A tyrosine on one of the target's helices, with a lysine one turn away, offers a binder an aromatic ring, a hydroxyl and a positive charge close together. The target is a DUF4296 domain-containing protein from Flavobacterium, and the binder is a nanobody.

Target sequence: MKKIVVLFIFTLLACSENPVKKPKNLLDEETMENILFDVAVLQAAQANSPQILQNNNINHKDYIYKKYKIDSVTFHENNKYYAGDVRKFKHLHKRILERLEKLQQAK

Starting nanobody: EVQLVESGGGLVQPGGSLTLSCAASGFSIINLPMAWYRQAPGKKRELVAYIDEIRLTIYMKSVKGRFTISRDNAKNSVYLQMNSLRAEDTAVYYCAASFNYGRDYYWGQGTLVTVSS

Predicted structure:
Amino acid sequence: MKKIVVLFIFTLLACSENPVKKPKNLLDEETMENILFDVAVLQAAQANSPQILQNNNINHKDYIYKKYKIDSVTFHENNKYYAGDVRKFKHLHKRILERLEKLQQAK
Amino acid sequence: EVQLVESGGGLVQPGGSLTLSCAASGFSIINLPMAWYRQAPGKKRELVAYIDEIRLTIYMKSVKGRFTISRDNAKNSVYLQMNSLRAEDTAVYYCAASFNYGRDYYWGQGTLVTVSS
Repeated sequence: MKKIVVLFIFTLLACSENPVKKPKNLLDEETMENILFDVAVLQAAQANSPQILQNNNINHKDYIYKKYKIDSVTFHENNKYYAGDVRKFKHLHKRILERLEKLQQAK
Repeated sequence: EVQLVESGGGLVQPGGSLTLSCAASGFSIINLPMAWYRQAPGKKRELVAYIDEIRLTIYMKSVKGRFTISRDNAKNSVYLQMNSLRAEDTAVYYCAASFNYGRDYYWGQGTLVTVSS
């Protein structure tokens, strides 16, 4: 295995089609980012203030499904699909981290 | 023109209560997360309370059980009910609206809350 050959193969995979099957109900990137951001916010809130989440009587999945009007199959299939797209996943993760930072510091 | 206007700040004694209001104009809050922040002298601005478009609420640890955020989408307004106020709650309180997937925030000018004997 040569570094040049590995770089070419990695580059081609980054530019090629996602190997994960396209969901029947494909969510656009904007919607998927918002879902993943809300998941991150809920996880952070549970770590810091689990009593507040209990007072709201919110299961994380039930909240997401209600807010975005999706079922568990749609969520699972889209999560796998987007996780399989290395380039999009890196972009989504970076934007989610930026949004979390802004929420915490508001700047 | 987009504006957030806070009101209801003032001087209150420890243990007292105060209601802050935030009126939005130039845009609708119905589909936006809203928040209250505060900044005490010499300190960083910090998130106090957050409410999303379907009324999920999150509070900072020090105000949990004492403060309540709420929204009235018909009046295009957000509120912060502050009970059992303490000296450490003294700060300028800012209303904020989260736009463009949390990439942009619009801020009010702030309202001063002073908790003192």

Every structure and change in binding here is computed, and none is measured in the lab. Numbering runs sequentially along each chain and follows no antibody scheme. Residues belong to the nanobody unless marked as the target's. Each candidate is made from the template, the best design so far, and its replacements carry forward only where stated.

## Candidate 1

E53D and Y59L in CDR2 come with Y105W in CDR3. Glu53 forms a salt bridge with target Lys67, Tyr59 rests on target Ile52, and Tyr105 lies against target Lys102. This trio versus the template: predicted to be much weaker. No reliable bound arrangement emerges, and the three effects cannot be separated.

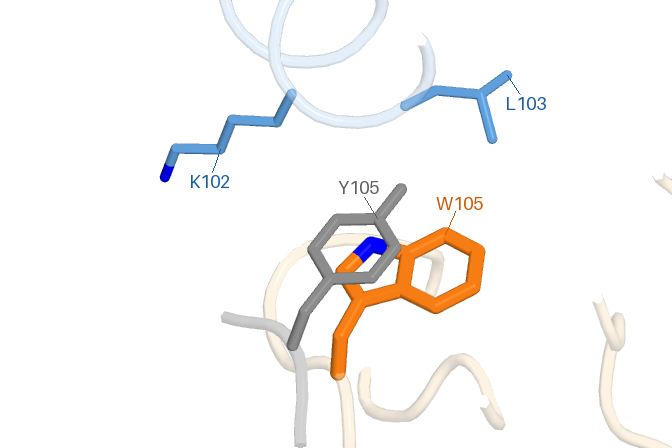
Y105W beside target Lys102 and Leu103, with the old side chain gray, the new one orange and target residues blue. Only one of the repeated predictions is pictured each time, with dashes for its possible hydrogen bonds; only those that persist from model to model count as bonds in the text.

## Candidate 2

Y105F removes just the hydroxyl from the ring against target Lys102. Following this replacement, the nanobody is expected to bind far less tightly. Its placement becomes uncertain. The hydroxyl seems to matter, although the template's contacts do not show why.

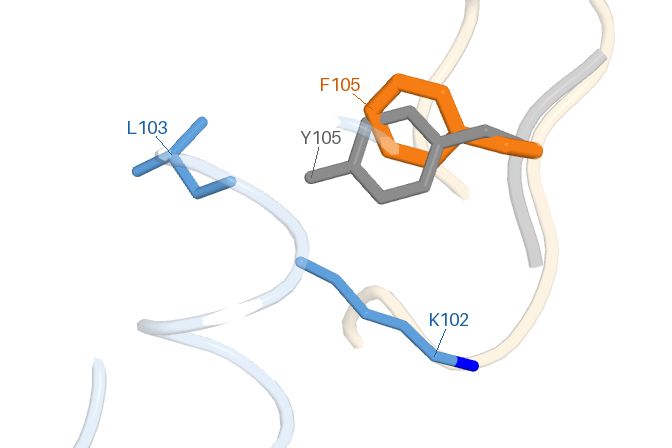
Y105F laid onto the template's pose, near target Lys102 and Leu103.

## Candidate 3

Y105D swaps the same ring for a short acid. In this variant, predicted recognition of the target is far poorer. Again no dependable complex forms, suggesting that an opposite charge near target Lys102 cannot substitute for tyrosine.

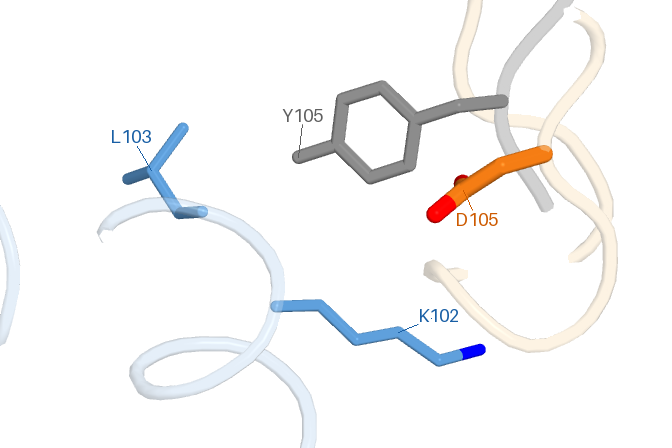
Y105D with target Lys102 and Leu103.

## Candidate 4

Y59M puts a flexible hydrophobic chain where a ring meets target Ile52. Y59M versus the template: about equivalent in predicted binding. Met59 only brushes target Ser49 and Ile52, so the ring's packing probably contributes little.

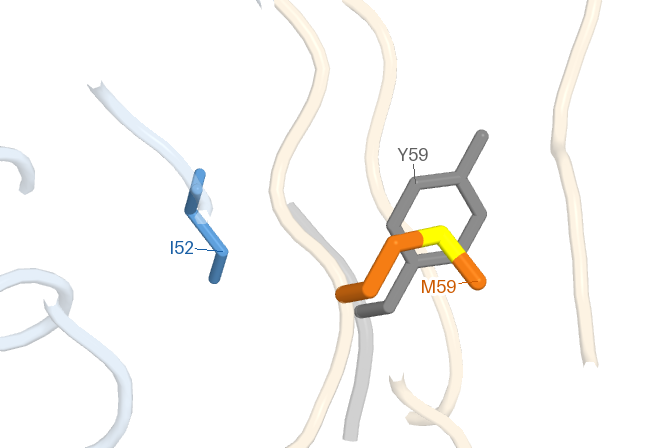
Y59M next to target Ile52.

## Candidate 5

D52Q replaces a CDR2 aspartate that packs against and hydrogen-bonds to target Tyr63, and pairs with target Lys67. Following D52Q, the nanobody is predicted to bind much more tightly, and this becomes the template.

Gln52 and Tyr50 now pack against target Val41, while Glu53 takes over the hydrogen bond to target Tyr63. Leu56 shifts from target Leu42 and Tyr63 to target Ile52. Burying a charge is costly, so a neutral amide may suit this partly hydrophobic surface better, even at the price of a salt bridge.

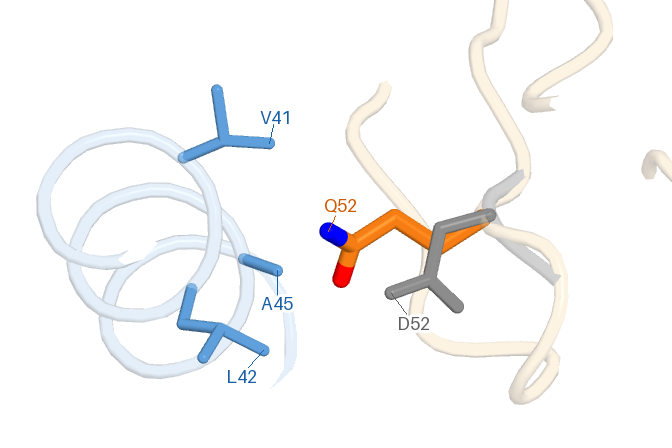
D52Q near target Val41, Leu42 and Ala45, with the old binder laid onto the new pose.

## Candidate 6

Q52N, L56V and Y101N shorten three side chains. Gln52 touches target Val41, and Leu56 touches target Ile52. In CDR3, Tyr101 lies against target Asn34, Lys67 and Tyr68, its backbone bonded to target Arg99. In this variant, modelled recognition is better, and all three replacements carry forward.

Asn52 grazes target Leu42 and Tyr63, and Val56 settles against target Leu42 and Ile58. Asn101 still meets target Asn34 and Arg99, and hydrogen-bonds to target Tyr68. Either the repacking or the new bond could explain the gain.

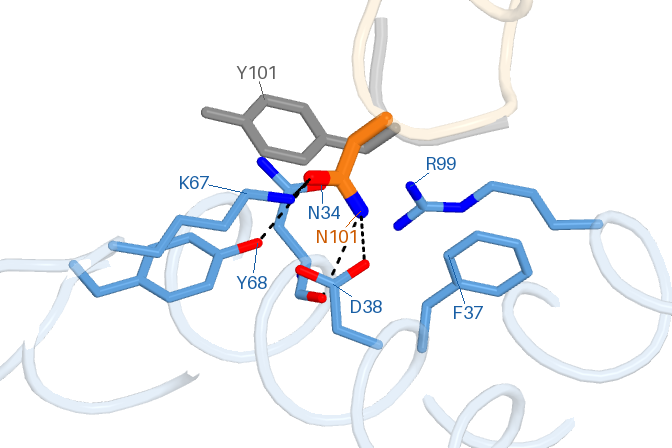
Y101N among target Asn34, Lys67, Tyr68 and Arg99.

## Candidate 7

Y59Q changes a residue whose backbone now bonds to target Asn48, and N101R replaces the amide bonded to target Tyr68. This pair versus the template: much weaker in the prediction. Both positions keep their backbone bonds, but the link to target Tyr68 disappears. Arginine may also sit poorly near the positive target Lys67 and Arg99.

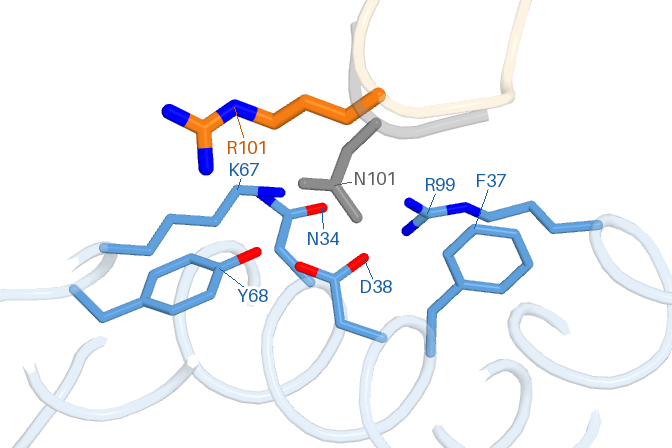
N101R with target Asn34, Lys67, Tyr68 and Arg99.

## Candidate 8

E53D shortens the acid that engages target Tyr63 and Lys67. G102R enlarges a CDR3 glycine that skims target Phe37, Arg99 and Lys102. Following both, the nanobody is expected to bind far less tightly. It finds no convincing placement. Aspartate may fall short of its partners, or arginine may crowd an already positive patch.

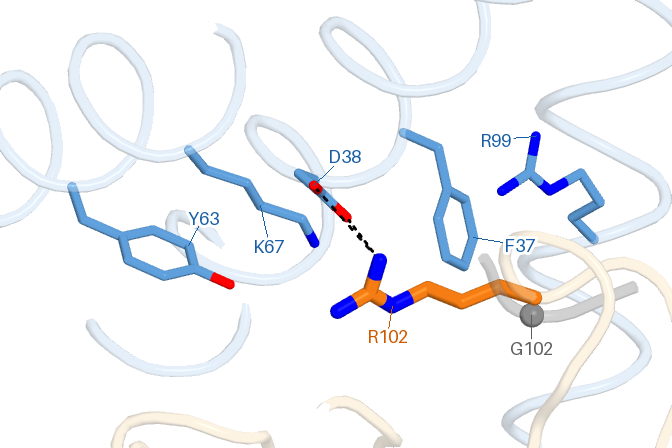
G102R near target Phe37, Asp38, Tyr63, Lys67 and Arg99.

## Candidate 9

I58H alters a CDR2 residue resting on target Ala44, Ala45 and Asn48, while N101E replaces the partner of target Tyr68. In this variant, predicted recognition is poorer. His58 keeps the same neighbors. Glu101 trades the bond to target Tyr68 for a salt bridge with target Lys67, but also approaches target Asp38, whose repulsion may outweigh that attraction.

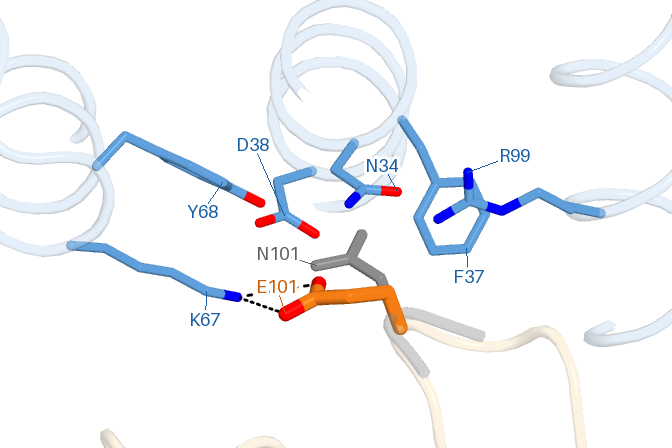
N101E among target Asn34, Asp38, Lys67 and Tyr68.

## Candidate 10

I54F, G102W and D104Y add three aromatics. Ile54 in CDR2 leans on target Tyr63, Gly102 skims target Phe37, Arg99 and Lys102, and Asp104 just reaches that lysine. These replacements versus the template: computed to be weaker.

Phe54 stays on target Tyr63, Trp102 meets target Phe37 and Leu103, and Tyr104 has no lasting partner. Despite some gains elsewhere, Tyr50 leaves target Leu103, and hydrogen bonds to target Tyr68 and Lys102 vanish. The added bulk plausibly displaces useful contacts.

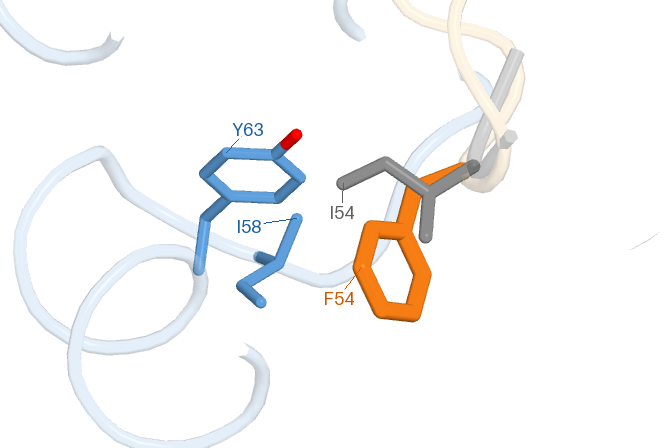
I54F beside target Ile58 and Tyr63.

## Candidate 11

Y59S trims the residue bonded to target Asn48, and N101G deletes the side chain meeting target Asn34 and Tyr68. Following these replacements, binding is predicted to be less tight. Both backbone bonds survive, but Gly101 loses the side-chain contacts and Ile58 slips off target Asn48, which together may account for the decline.

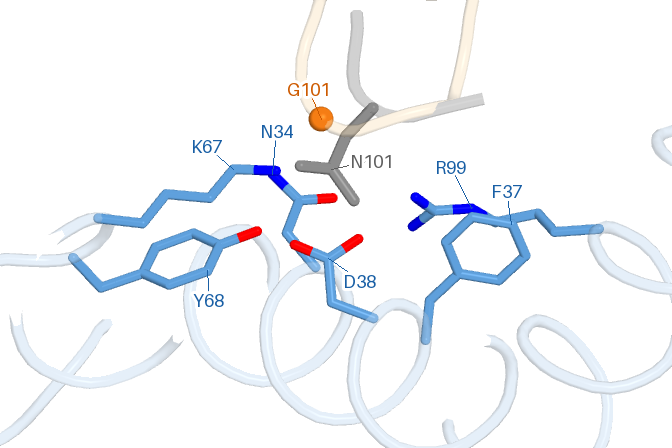
N101G with target Asn34, Tyr68 and Arg99.

## Candidate 12

S28T changes a CDR1 residue with no regular target contact, and N101P replaces the amide beside target Asn34 and Tyr68. In this variant, computed recognition is far poorer. Thr28 remains uninvolved, while Pro101 moves onto target Phe37, and Arg103 and Tyr105 lose contacts with target Lys102. Proline's rigid ring probably distorts CDR3.

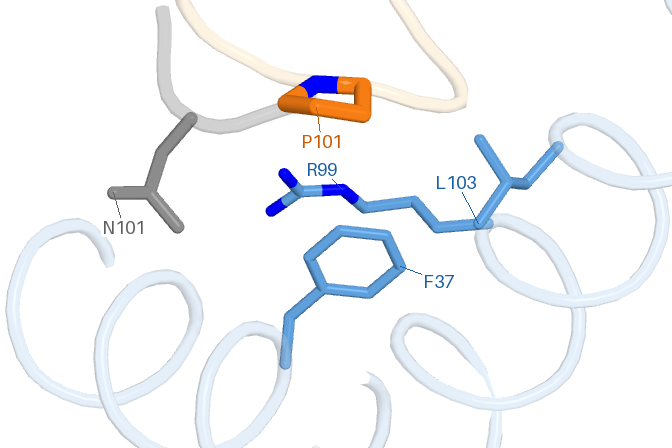
N101P near target Phe37, Arg99 and Leu103, with the old binder laid onto the new pose.

## Candidate 13

I54W enlarges the side chain leaning on target Tyr63. I54W versus the template: predicted to be much weaker. Trp54 keeps that contact and adds target Asp62 and Lys66, while Ile58 leaves target Ala44. The contacts do not explain so large a drop, though a bulky indole may fit badly between charged residues.

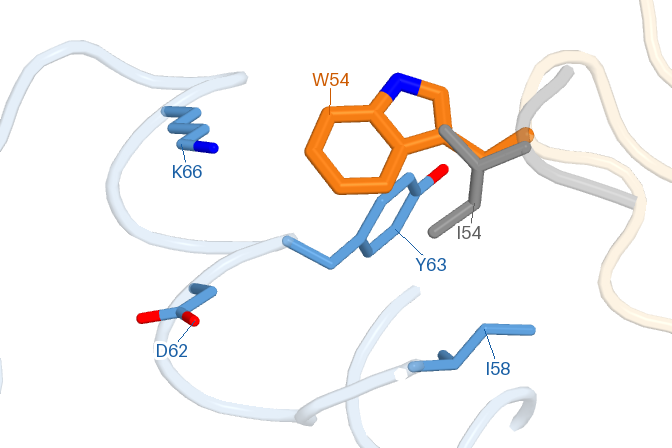
I54W with target Ile58, Asp62, Tyr63 and Lys66.

## Candidate 14

Y59L replaces the tyrosine whose backbone bonds to target Asn48. Following Y59L, the nanobody is expected to bind about as tightly as the template. Leu59 preserves the bond, which apparently needs no ring. The template retains tyrosine.

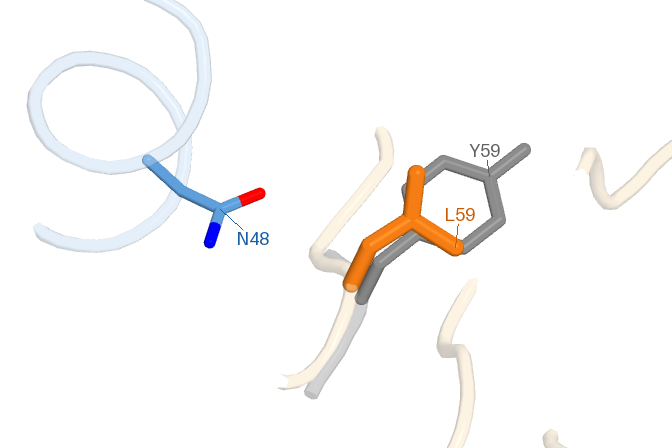
Y59L next to target Asn48.

## Candidate 15

S98I changes a CDR3 serine with no stable target partner, and N101Y restores tyrosine where asparagine meets target Asn34 and Tyr68. In this variant, predicted recognition is better, and both replacements join the template.

Ile98 lightly touches target Leu103. Tyr101 spreads across target Asn34, Lys67 and Tyr68 and keeps the backbone bond to target Arg99. Broader packing may repay the lost hydrogen bond, but neither replacement can be credited alone.

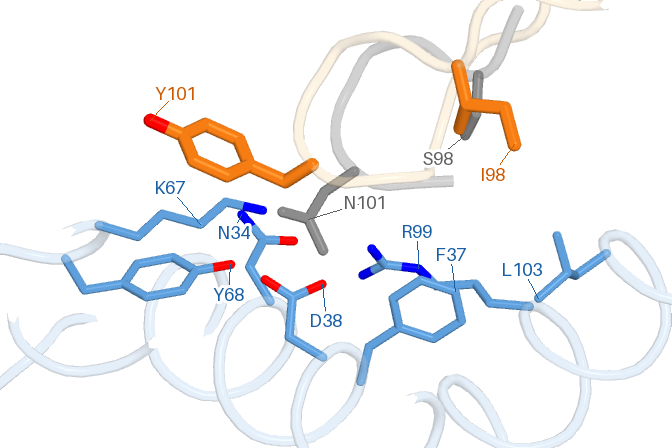
N101Y and S98I with target Asn34, Lys67, Tyr68, Arg99 and Leu103.

## Candidate 16

Y50Q, N52D and G102N come together. Tyr50 in CDR2 spans target Val41 and Leu103, Asn52 grazes target Leu42 and Tyr63, and Gly102 skims target Phe37 and Arg99. This set versus the template: far weaker in modelled binding. No trustworthy pose results. Losing the ring and returning a charge to position 52 are both plausible causes, as is crowding at 102.

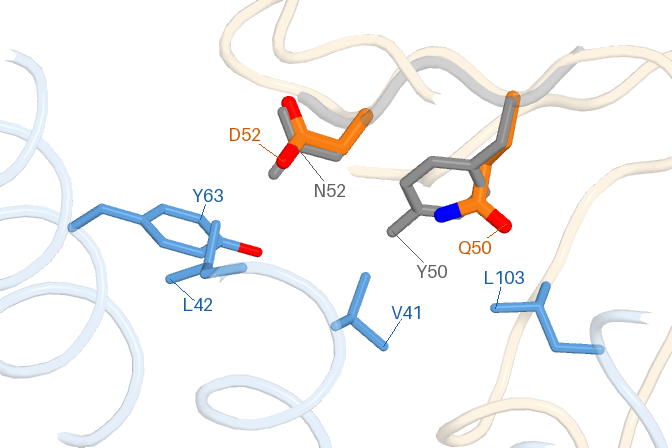
N52D and Y50Q laid onto the template's pose, near target Val41, Leu42, Tyr63 and Leu103.

## Candidate 17

Y50G removes the ring between target Val41 and Leu103, and Y101T removes the one against target Asn34, Lys67 and Tyr68. Following both, the nanobody is predicted to bind far less tightly. Gly50 makes no lasting contact, and Thr101 packs only against target Asn34 and Phe37. Stripping two broad packing surfaces is the likely cause.

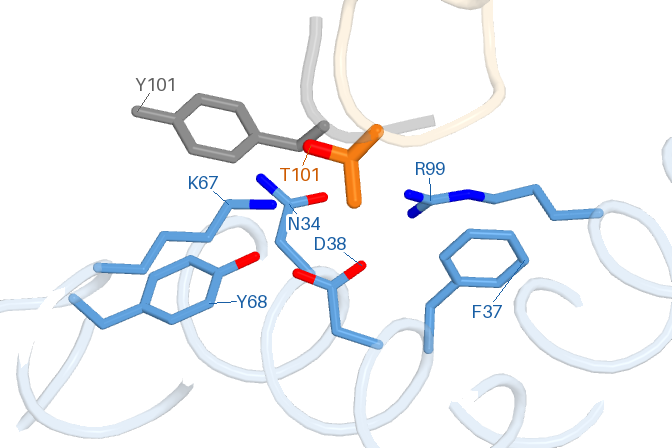
Y101T among target Asn34, Phe37, Lys67 and Tyr68.

## Candidate 18

Y101G alone deletes the side chain covering target Asn34, Lys67 and Tyr68. In this variant, modelled recognition is poorer. Gly101 retains only the backbone bond to target Arg99, which suggests that the ring's packing has value of its own.

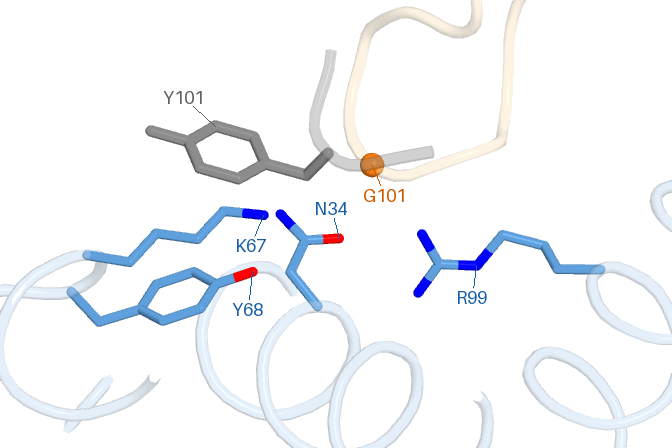
Y101G with target Asn34, Lys67, Tyr68 and Arg99.

## Candidate 19

V56I and D104E accompany the same ring deletion, Y101G. Val56 contacts target Leu42 and His60, while Asp104 has no consistent partner. These three versus the template: predicted to be weaker. Ile56 meets target Leu42 and Leu53, and Glu104 brushes target Lys102, but they apparently cannot make up for the missing ring.

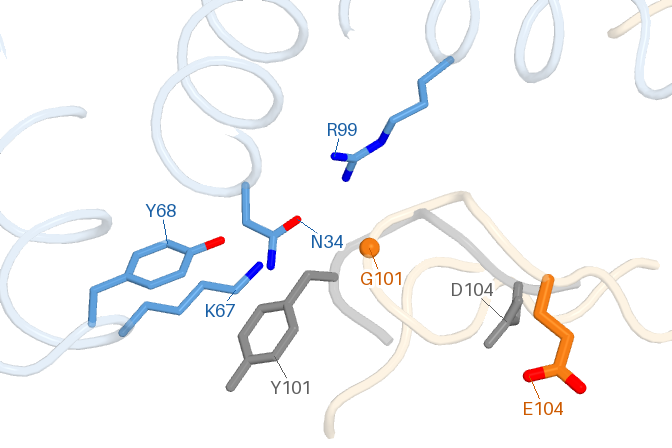
Y101G and D104E with target Asn34, Lys67, Tyr68 and Arg99.

## What the target wants

The best design is candidate 15, which differs from the start by D52N, L56V and S98I. Its modelled interface is confident, and its predicted binding is far stronger than the starting nanobody's.

Final sequence: EVQLVESGGGLVQPGGSLTLSCAASGFSIINLPMAWYRQAPGKKRELVAYINEIRVTIYMKSVKGRFTISRDNAKNSVYLQMNSLRAEDTAVYYCAAIFNYGRDYYWGQGTLVTVSS

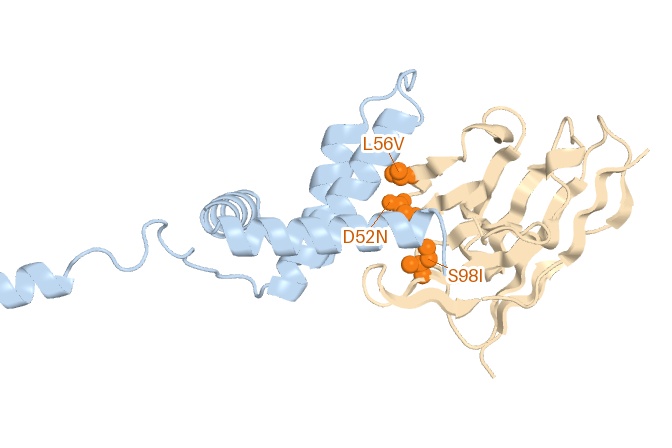
The final complex, with the target pale blue, the binder pale orange and side chains that differ from the start as orange spheres.

The predictions favor tyrosines at three nanobody positions: 50 across target Val41 and Leu103, 101 against target Asn34, Lys67 and Tyr68, and 105 on target Lys102 and Leu103. Single replacements support the last two, whereas Tyr50 is tested only in combinations. Asparagine also serves at 101, but even phenylalanine falls well short at 105.

In CDR2, they favor a neutral amide at 52, the clearest single gain. Around it, the best design has Glu53 reaching target Tyr63 and Lys67, and modest aliphatic side chains at 54, 56 and 58. Position 59 binds through its backbone and tolerates methionine or leucine.

The predictions disfavor aspartate at 52, tryptophan at 54 and glycine at 101. Charge or proline at 101, a shorter acid at 53 and larger residues at 102 also look best avoided, although each appears only alongside other replacements.